How a nanobody meets a helical repeat protein from a citrus psyllid

Where might a binder take hold of this target? One natural place is a leucine in a loop between two helices, a greasy side chain with acidic residues not far away. The target is tetratricopeptide repeat protein 12-like isoform X2 from Diaphorina citri, possibly just one domain of it. Repeats of this family are pairs of helices that often serve as docking surfaces for other proteins.

Target sequence: MMYDFMRSVEIDAMRRFEERKARQDIADHFKANGNKAFQSGQYEAALVQYDKAIEQVRDSPVLYTNRALTLLHLQLYDPVLPDCDKALRLDEDNMKAHLYKARAMHNLGQREEAKEYIRELVEKYPTRRKLVENYTQAFEQE

And what is set against it? A nanobody of 114 residues, numbered sequentially along the chain shown.

Starting nanobody: QVQLQESGGGLVQAGGSLRLSCAASGSNISSIPAGWYRQAPGKQREFVAISVLTLGYYAGSVKGRFTISRDNAKNTVYLQMNSLEPEDTAVYYCNVLINGRRYWGQGTQVTVSA

Folding the sequences together gives this model.
């Protein structure tokens, strides 16, 4: 009977949706805790919370850029790069991920590479020029 | 002022294991980033691993072989190094990051023979 097959497909789809929603709810809880800790300057605690959120949801660019920014505040530049790259694979136009990546490259001693990255960024996103230039100015002295 | 004392280095054959320890005094390090860097002769100091609370981050060249951990009761950070290769030969430095400033130990030599 076709009914039982069609019902089985619908039940499986509904189960996958509910499981994903449950993981998203858990991730949102951890993200909120991370934001609270971050705003209080408790960057190590914020990092723990964002990691827990990412364990539940692997496809949210904002979680990776939040973790990258937290790592930048902790001056832990090496792991910033893969977080930014993951965010950019999910959203290639993510300006936070681009800027955090350039800042990490600069602080890792990849100064010429960071300058070239910034130049290409301004060329690709000319309407974002002031944002890019202001952020670059802020971290160039680091 | 925090002081860091590394131990556990030595000579080991390729494929072997070592466990490095970094005992801290002068500050409690349980809630601050602590980690390991290494420097081979003629090379720049490079990142190996960092612990933030219960989390560990690793350089790609050591991921899956090295594990960073803590014993907060002993104010100590560990680096378990498995499946060692000659390319892992270096002086290993413990560091902590306190209020934006890095503090380093004196280093411990790890030598991996073929």
């Amino acid at each position: 009977m076709m009914y039982d097959f069609m019902r089985s497909v619908e039940i499986d789809a509904m189960r996958r949706f509910e499981e994903r929603k449950a993981r998203q709810d858990i991730a949102d809880h951890f993200k909120a805790n991370g934001n609270k800790a971050f705003q209080s300057g408790q960057y190590e605690a914020a990092l723990v919370q964002y990691d827990k959120a990412i364990e539940q949801v692997r496809d949210s660019p904002v979680l990776y850029t939040n973790r990258a920014l937290t790592l930048l505040h902790l001056q832990l530049y090496d792991p910033v790069l893969p977080d930014c790259d993951k965010a950019l694979r999910l959203d290639e136009d993510n300006m936070k991920a681009h800027l955090y990546k350039a800042r990490a490259m600069h602080n890792l001693g990849q100064r010429e590479e960071a300058k070239e990255y910034i130049r290409e960024l301004v060329e690709k996103y000319p309407t974002r020029r002031k944002l890019v230039e202001n952020y670059t100015q802020a971290f160039e002295q680091e | 002022q925090v002081q860091l004392q590394e131990s556990g280095g030595g000579l080991v054959q390729a494929g072997g294991s070592l466990r490095l320890s970094c005992a801290a005094s002068g500050s409690n390090i349980s809630s601050i980033p602590a980690g390991w860097y290494r420097q081979a002769p003629g090379k720049q100091r490079e990142f190996v691993a960092i612990s933030v609370l219960t989390l560990g981050y690793y350089a790609g060249s050591v991921k899956g072989r090295f594990t960073i951990s803590r014993d907060n009761a002993k104010n100590t950070v560990y680096l378990q190094m498995n499946s060692l290769e000659p390319e892992d030969t270096a002086v290993y430095y413990c560091n902590v990051l306190i209020n934006g400033r890095r503090y380093w130990g004196q280093g411990t030599q790890v030598t991996v023979s073929a």

How does the starting nanobody sit? That loop leucine is the target's Leu76, and the binder's Pro33 (CDR1) and Ile50 (CDR2) both rest on it. Further along CDR2, Val52, Leu53 and Leu55 lie against the target's helices, around Glu44, Leu47, Val48 and Asp51. Tyr57 hydrogen-bonds to Asp51 and touches Arg67 and Pro79. Phe47, in the framework, covers Asp78, and Arg102 in CDR3 hydrogen-bonds to the backbone of Gln75.

How is any of this known? Only by computation: the structures are modelled, every verdict on binding comes from a computed score of the interface, and nothing here has been measured.

Rate L53P, a replacement in the middle of the binder's CDR2, as positive, negative or null for affinity. Negative, most likely; the prediction is plainly worse, and the parent sequence stays as it is. Leu53 lies on Glu44 and Val48 of the target. Pro53 has no reliably modelled position, so its contacts can't be read. A likely reason is that proline stiffens the loop and offers a smaller greasy surface than leucine.

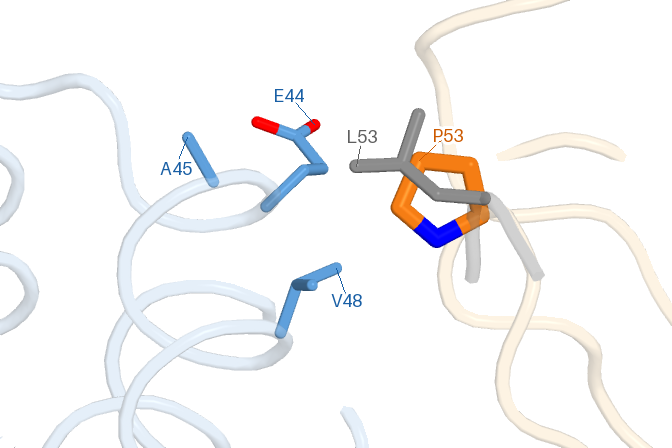
L53P laid onto the earlier design's pose, with the old side chain in gray, the new one in orange, and the target's Glu44, Ala45 and Val48 in blue. Each close-up shows one of several predicted models, with close polar atoms joined by dashes; some don't hold up in repeat predictions, and the text doesn't count them.

Would you expect L55V + L97M, one replacement in CDR2 and one in CDR3, to help this binder engage the target? No, the prediction is that they hinder it, clearly enough that the parent sequence is kept. Leu55 fills a spot against Leu47, Val48 and Asp51, while Leu97 only grazes Leu74, Gln75 and Leu76. Neither new side chain is placed with confidence. Valine is shorter than leucine and may fill that spot less well, but the two changes come together and can't be separated.

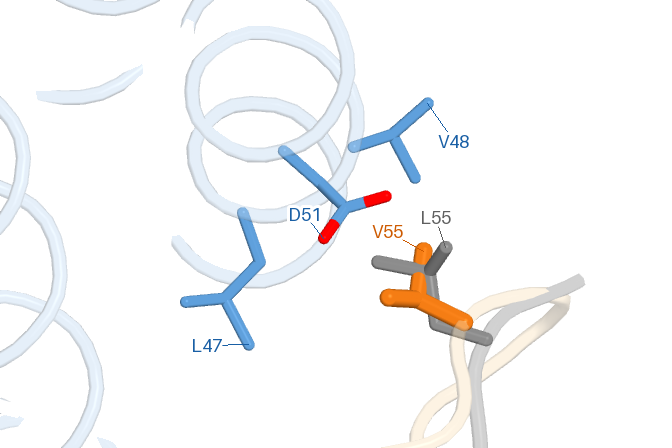
L55V beside the target's Leu47, Val48 and Asp51.

Will the target be bound less tightly after N28S + T54Y, in CDR1 and CDR2? No, more tightly, according to the model, and this candidate becomes the parent sequence. The contacts don't say why: neither position holds the target steadily before or after. Asn to Ser is a small polar swap, whereas Thr to Tyr adds a large aromatic ring at the edge of the site. Which one matters is left open.

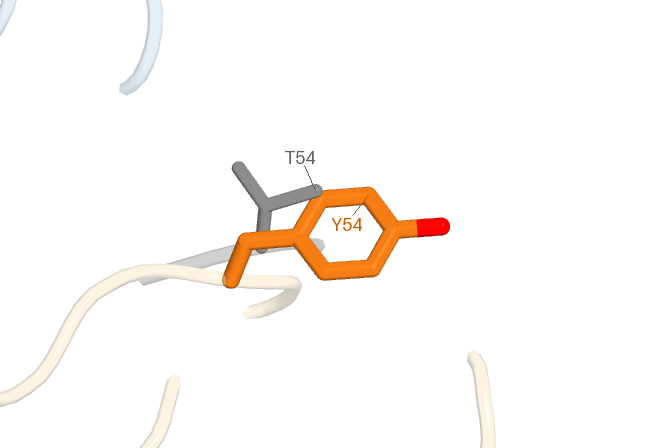
T54Y in CDR2, where no target residue is close enough to be drawn.

I would like to ask, if you don't mind, whether L53M is bad news for the binding of the binder. It is neither good nor bad, as far as the prediction goes, and the parent sequence is unchanged. Leu53 now rests on Glu44 alone; Met53 touches both Glu44 and Val48. The extra contact brings no predicted gain. Methionine is about as long and greasy as leucine, which probably explains why it is tolerated.

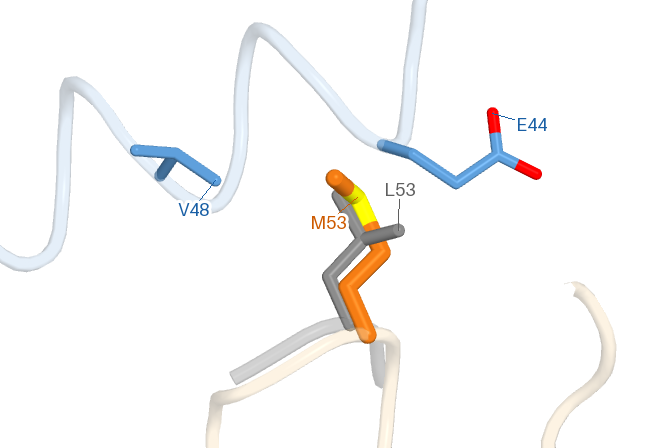
L53M beside the target's Glu44 and Val48.

Does L53T + Y57H, a pair within CDR2, improve binding to the target? No, it is predicted to make binding worse, and the parent sequence stands. Thr53 has no steady contact, where Leu53 had Glu44. His57 keeps Pro79 but gives up the hydrogen bond to Asp51 and the contact with Arg67. The whole binder shifts in the model, and Ile50 gains Leu76 without making up the difference. Both new side chains are smaller and more polar, which may be the trouble, though the blame can't be divided.

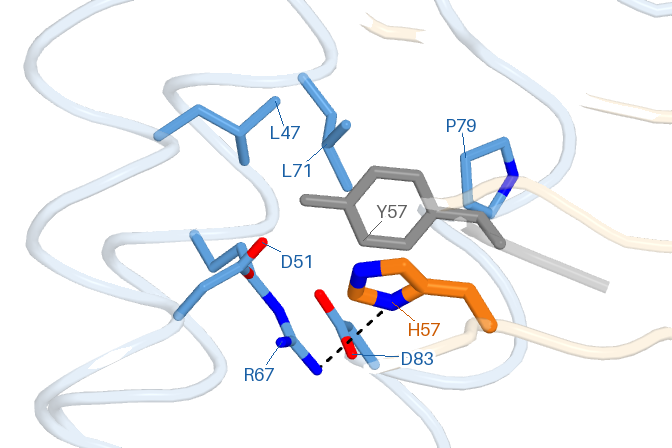
Y57H among the target's Leu47, Asp51, Arg67, Leu71, Pro79 and Asp83.

How would you rate S31N + L97Y, in CDR1 and CDR3: positive, negative or null for affinity? Negative, most likely, and by a large margin, so the parent sequence is retained. Ser31 makes no steady contact, while Leu97 lies on the target's Leu76. The model places neither Asn31 nor Tyr97 reliably. Tyrosine is much bulkier than leucine and may not fit beside that loop, but Asn31 could share the fault.

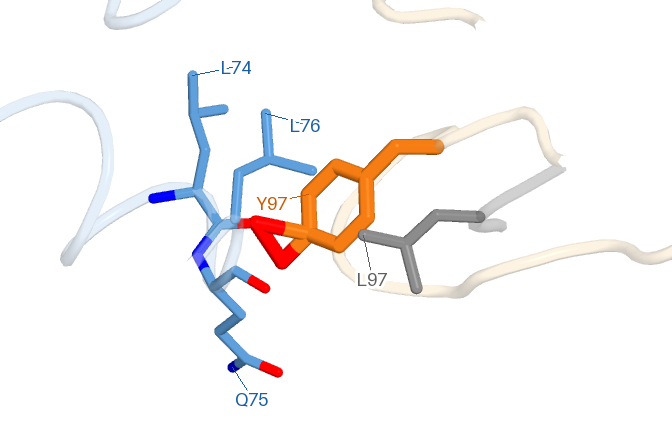
L97Y beside the target's Leu74, Gln75 and Leu76.

Would P33I + Y58L, in CDR1 and at the far end of CDR2, be expected to help the binder engage the target? No, they should hinder it, the prediction being plainly worse, and the parent sequence remains. Pro33 covers Leu76, and Tyr58 just brushes Pro82. Both replacements lack a trustworthy position in the model. Isoleucine is as greasy as proline but shaped differently, so shape may count at position 33; the pairing keeps that uncertain.

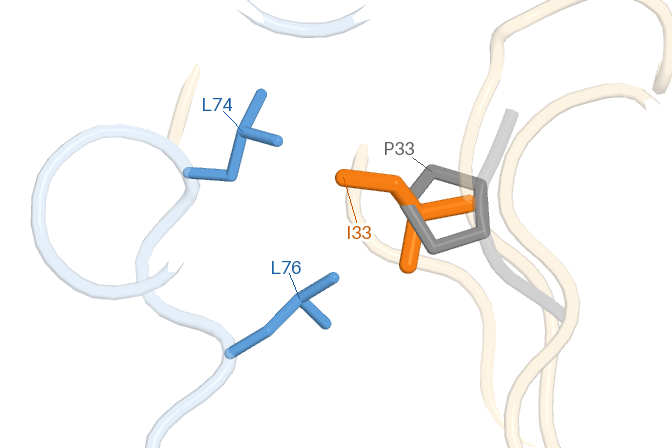
P33I beside the target's Leu74 and Leu76.

After L53I + Y57K, both in CDR2, is the target bound less tightly? Yes, much less tightly, the model suggests, and the parent sequence holds. Leu53 gives up its place on Glu44, and Tyr57 its hydrogen bond to Asp51 and its contacts with Arg67 and Pro79, with nothing dependable modelled instead. Lysine has no aromatic ring and brings a positive charge close to Arg67, which may contribute. Ile53 is not cleared by that.

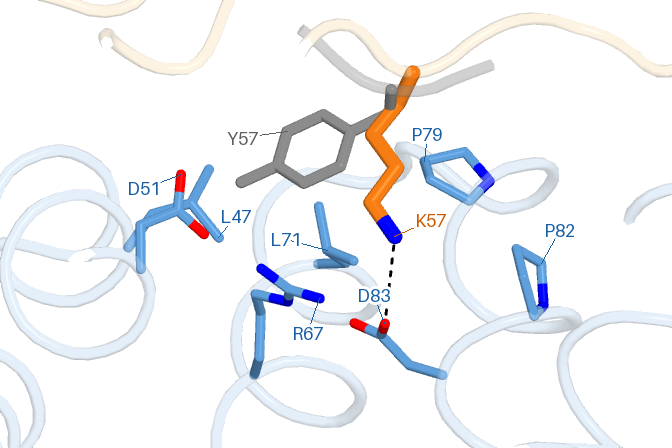
Y57K among the target's Leu47, Asp51, Arg67, Leu71, Pro79, Pro82 and Asp83.

May I ask whether Y57F, at that same spot in CDR2, is bad news for the binding of the binder? No, it is good news, if the prediction holds, and this candidate becomes the new parent sequence. Tyr57 has a hydrogen bond to Asp51 and touches Arg67 and Pro79. Phe57 loses the hydrogen bond, keeps those two neighbors, and adds Leu47 and Leu71. It is a single change, so the effect is its own: a purely greasy ring seems to suit a spot lined by leucines.

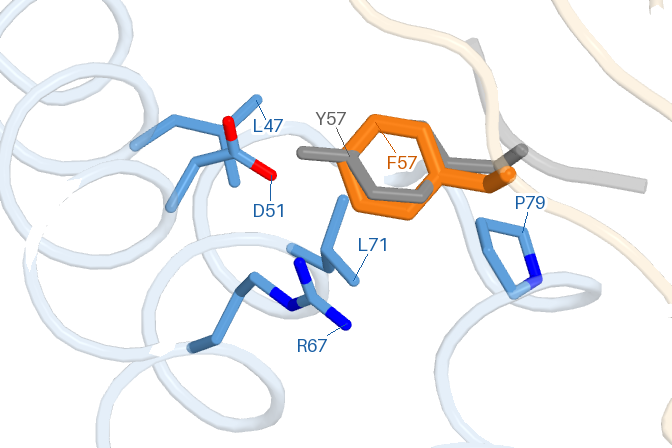
Y57F among the target's Leu47, Asp51, Arg67, Leu71 and Pro79.

Does P33M + Y58F, in CDR1 and CDR2, improve binding to the target? No, it makes binding far worse by prediction, and the parent sequence is kept. The contacts give no explanation. Met33 still covers Leu76 and even adds Leu74, while Phe58 brushes Pro82 just as Tyr58 did. Methionine is more flexible than proline, which may carry a cost that contacts don't show.

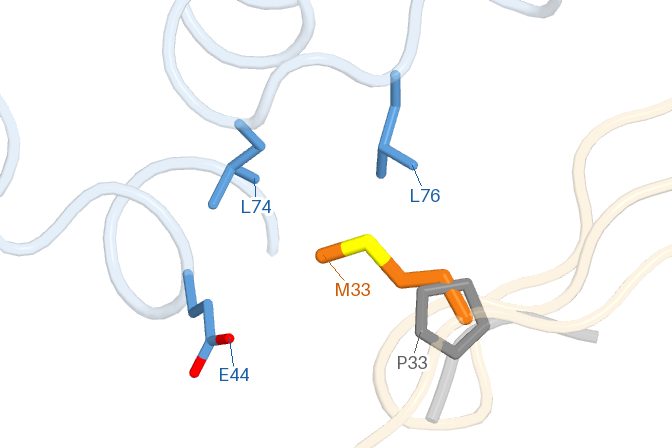
P33M beside the target's Glu44, Leu74 and Leu76.

Rate L53N + F57Y, which puts tyrosine back at position 57 and asparagine at 53, as positive, negative or null. Negative, most likely, and strongly so; the parent sequence keeps Leu53 and Phe57. Leu53 had Glu44, and Phe57 had Leu47, Arg67, Leu71 and Pro79, but neither replacement is confidently placed. Both changes add polarity where the neighbors include greasy residues, a plausible cause, though not one that can be assigned to either alone.

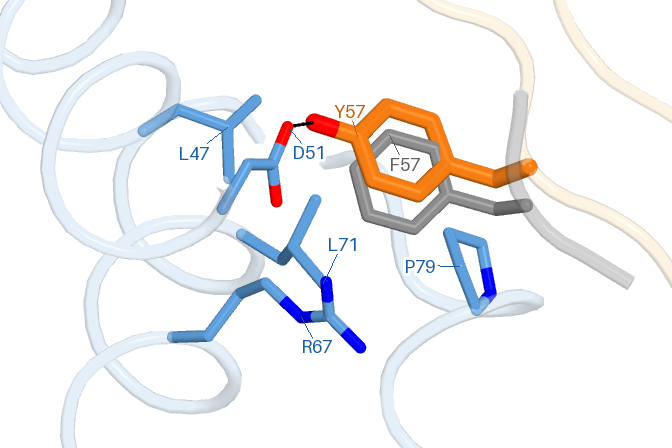
F57Y among the target's Leu47, Asp51, Arg67, Leu71 and Pro79.

Would you expect Y54L + Y58V, two tyrosines of CDR2 replaced by aliphatic residues, to help the binder engage the target? No, engagement should suffer badly, on the model's evidence, and the parent sequence is unchanged. Tyr54 by now rests on Val48, and Leu54 loses that contact. Val58 brushes Pro82 as Tyr58 did. The lost aromatic surface at 54 is the likelier cause, but Val58 came along with it.

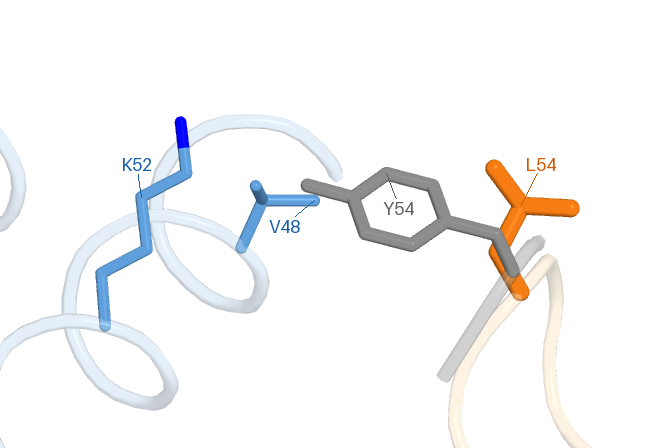
Y54L beside the target's Val48 and Lys52.

Will the target be bound less tightly after L97H, in CDR3? No, about equally tightly, by prediction, and the parent sequence stays. Leu97 merely grazes Leu76, and His97 has no steady contact; Phe57 also lets go of Leu47. With so little held by Leu97 at this stage, a more polar side chain may cost little.

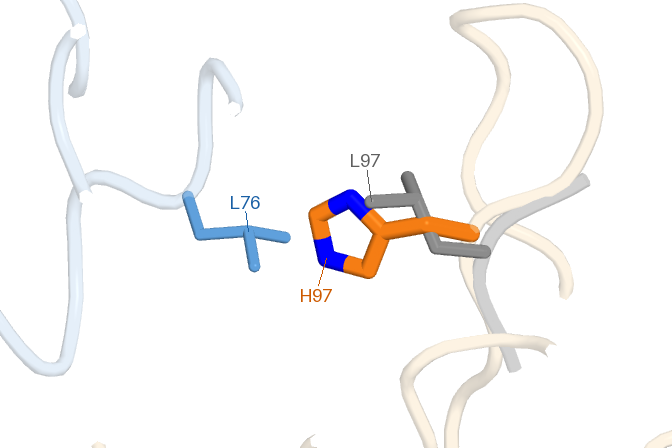
L97H beside the target's Leu76.

If you don't mind my asking, is Y58L + I98K, in CDR2 and CDR3, bad news for the binding of the binder? No, it's expected to be good news, and this candidate becomes the parent sequence. Neither Leu58 nor Lys98 holds the target steadily. The changes show up elsewhere: Ile50 gains Leu76 but leaves Pro79, Val52 trades Leu76 for Glu44, Leu97 gains Gln75, and Tyr37 no longer packs against Asp78. This reshuffling doesn't clearly explain the gain, nor say which replacement earns it.

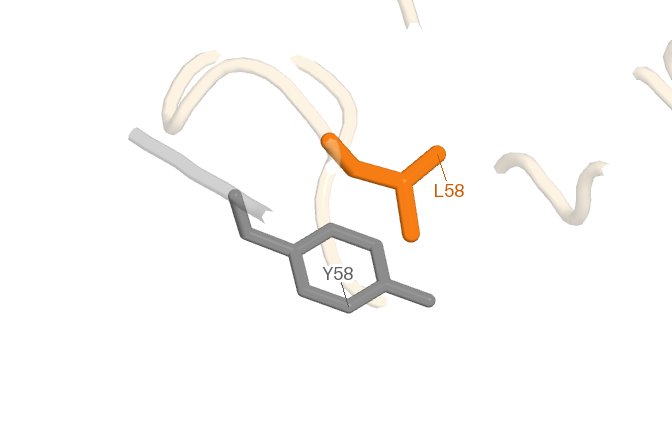
Y58L in CDR2, where no target residue is close enough to be drawn.

Does I50L, at the start of CDR2, improve binding to the target? No, it is predicted to make binding far worse, and the parent sequence remains. Leu50 keeps Leu76 and adds Pro79, yet Val52 leaves Glu44 and Arg102 loses its hydrogen bond to the backbone of Gln75. Leucine and isoleucine are equally greasy but branch differently, so shape probably matters here.

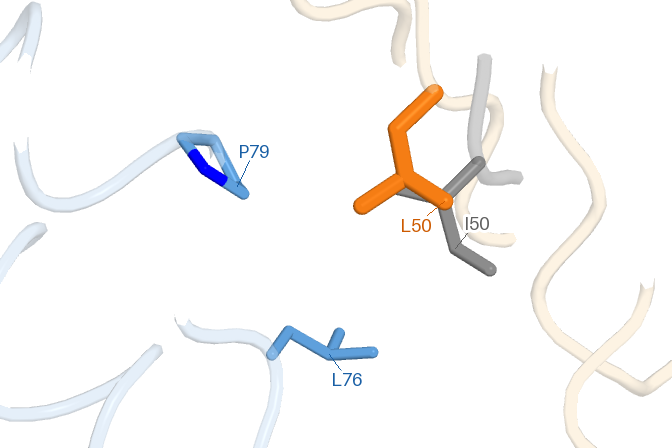
I50L beside the target's Leu76 and Pro79.

Which design is best overall? It is the one carrying N28S + T54Y + Y57F + Y58L + I98K, predicted to be far better than the starting nanobody, with a confidently modelled interface.

Final nanobody: QVQLQESGGGLVQAGGSLRLSCAASGSSISSIPAGWYRQAPGKQREFVAISVLYLGFLAGSVKGRFTISRDNAKNTVYLQMNSLEPEDTAVYYCNVLKNGRRYWGQGTQVTVSA

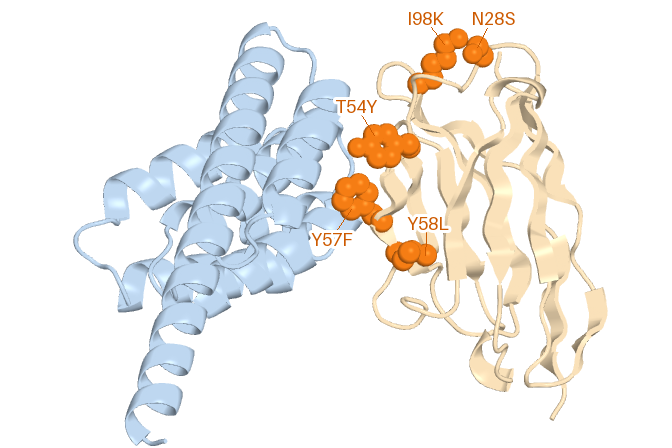
The whole final complex, with the target in pale blue, the binder in pale orange, and the side chains that differ from the start as orange spheres.

So what does this target want from a binder? The predictions favor a greasy CDR2 laid along the helices. Position 57 does best with phenylalanine, among Leu47, Arg67, Leu71 and Pro79; histidine, lysine and a return to tyrosine all appear in losing pairs. Position 53 accepts leucine or methionine and does poorly with proline; threonine, isoleucine and asparagine look doubtful, having been tried only alongside changes at 57. Isoleucine is favored at 50, where even leucine costs a great deal. Leucine at 55 and tyrosine at 54 seem worth keeping, with less certainty, because their replacements came in pairs.

What about the rest? Around Leu76 and Gln75, the predictions favor keeping Pro33 and the hydrogen bond from Arg102. Position 97 tolerates histidine, while tyrosine and methionine there are seen only in losing pairs. Phe47 and Tyr37, beside Asp78, were never varied. Position 58 needs no contact of its own: leucine there appears in one losing pair and one winning pair, so its partner matters. What is best avoided, then, is polar or charged side chains at 53 and 57, and reshaping the snug contacts at 33 and 50, even when a replacement seems to touch more of the target.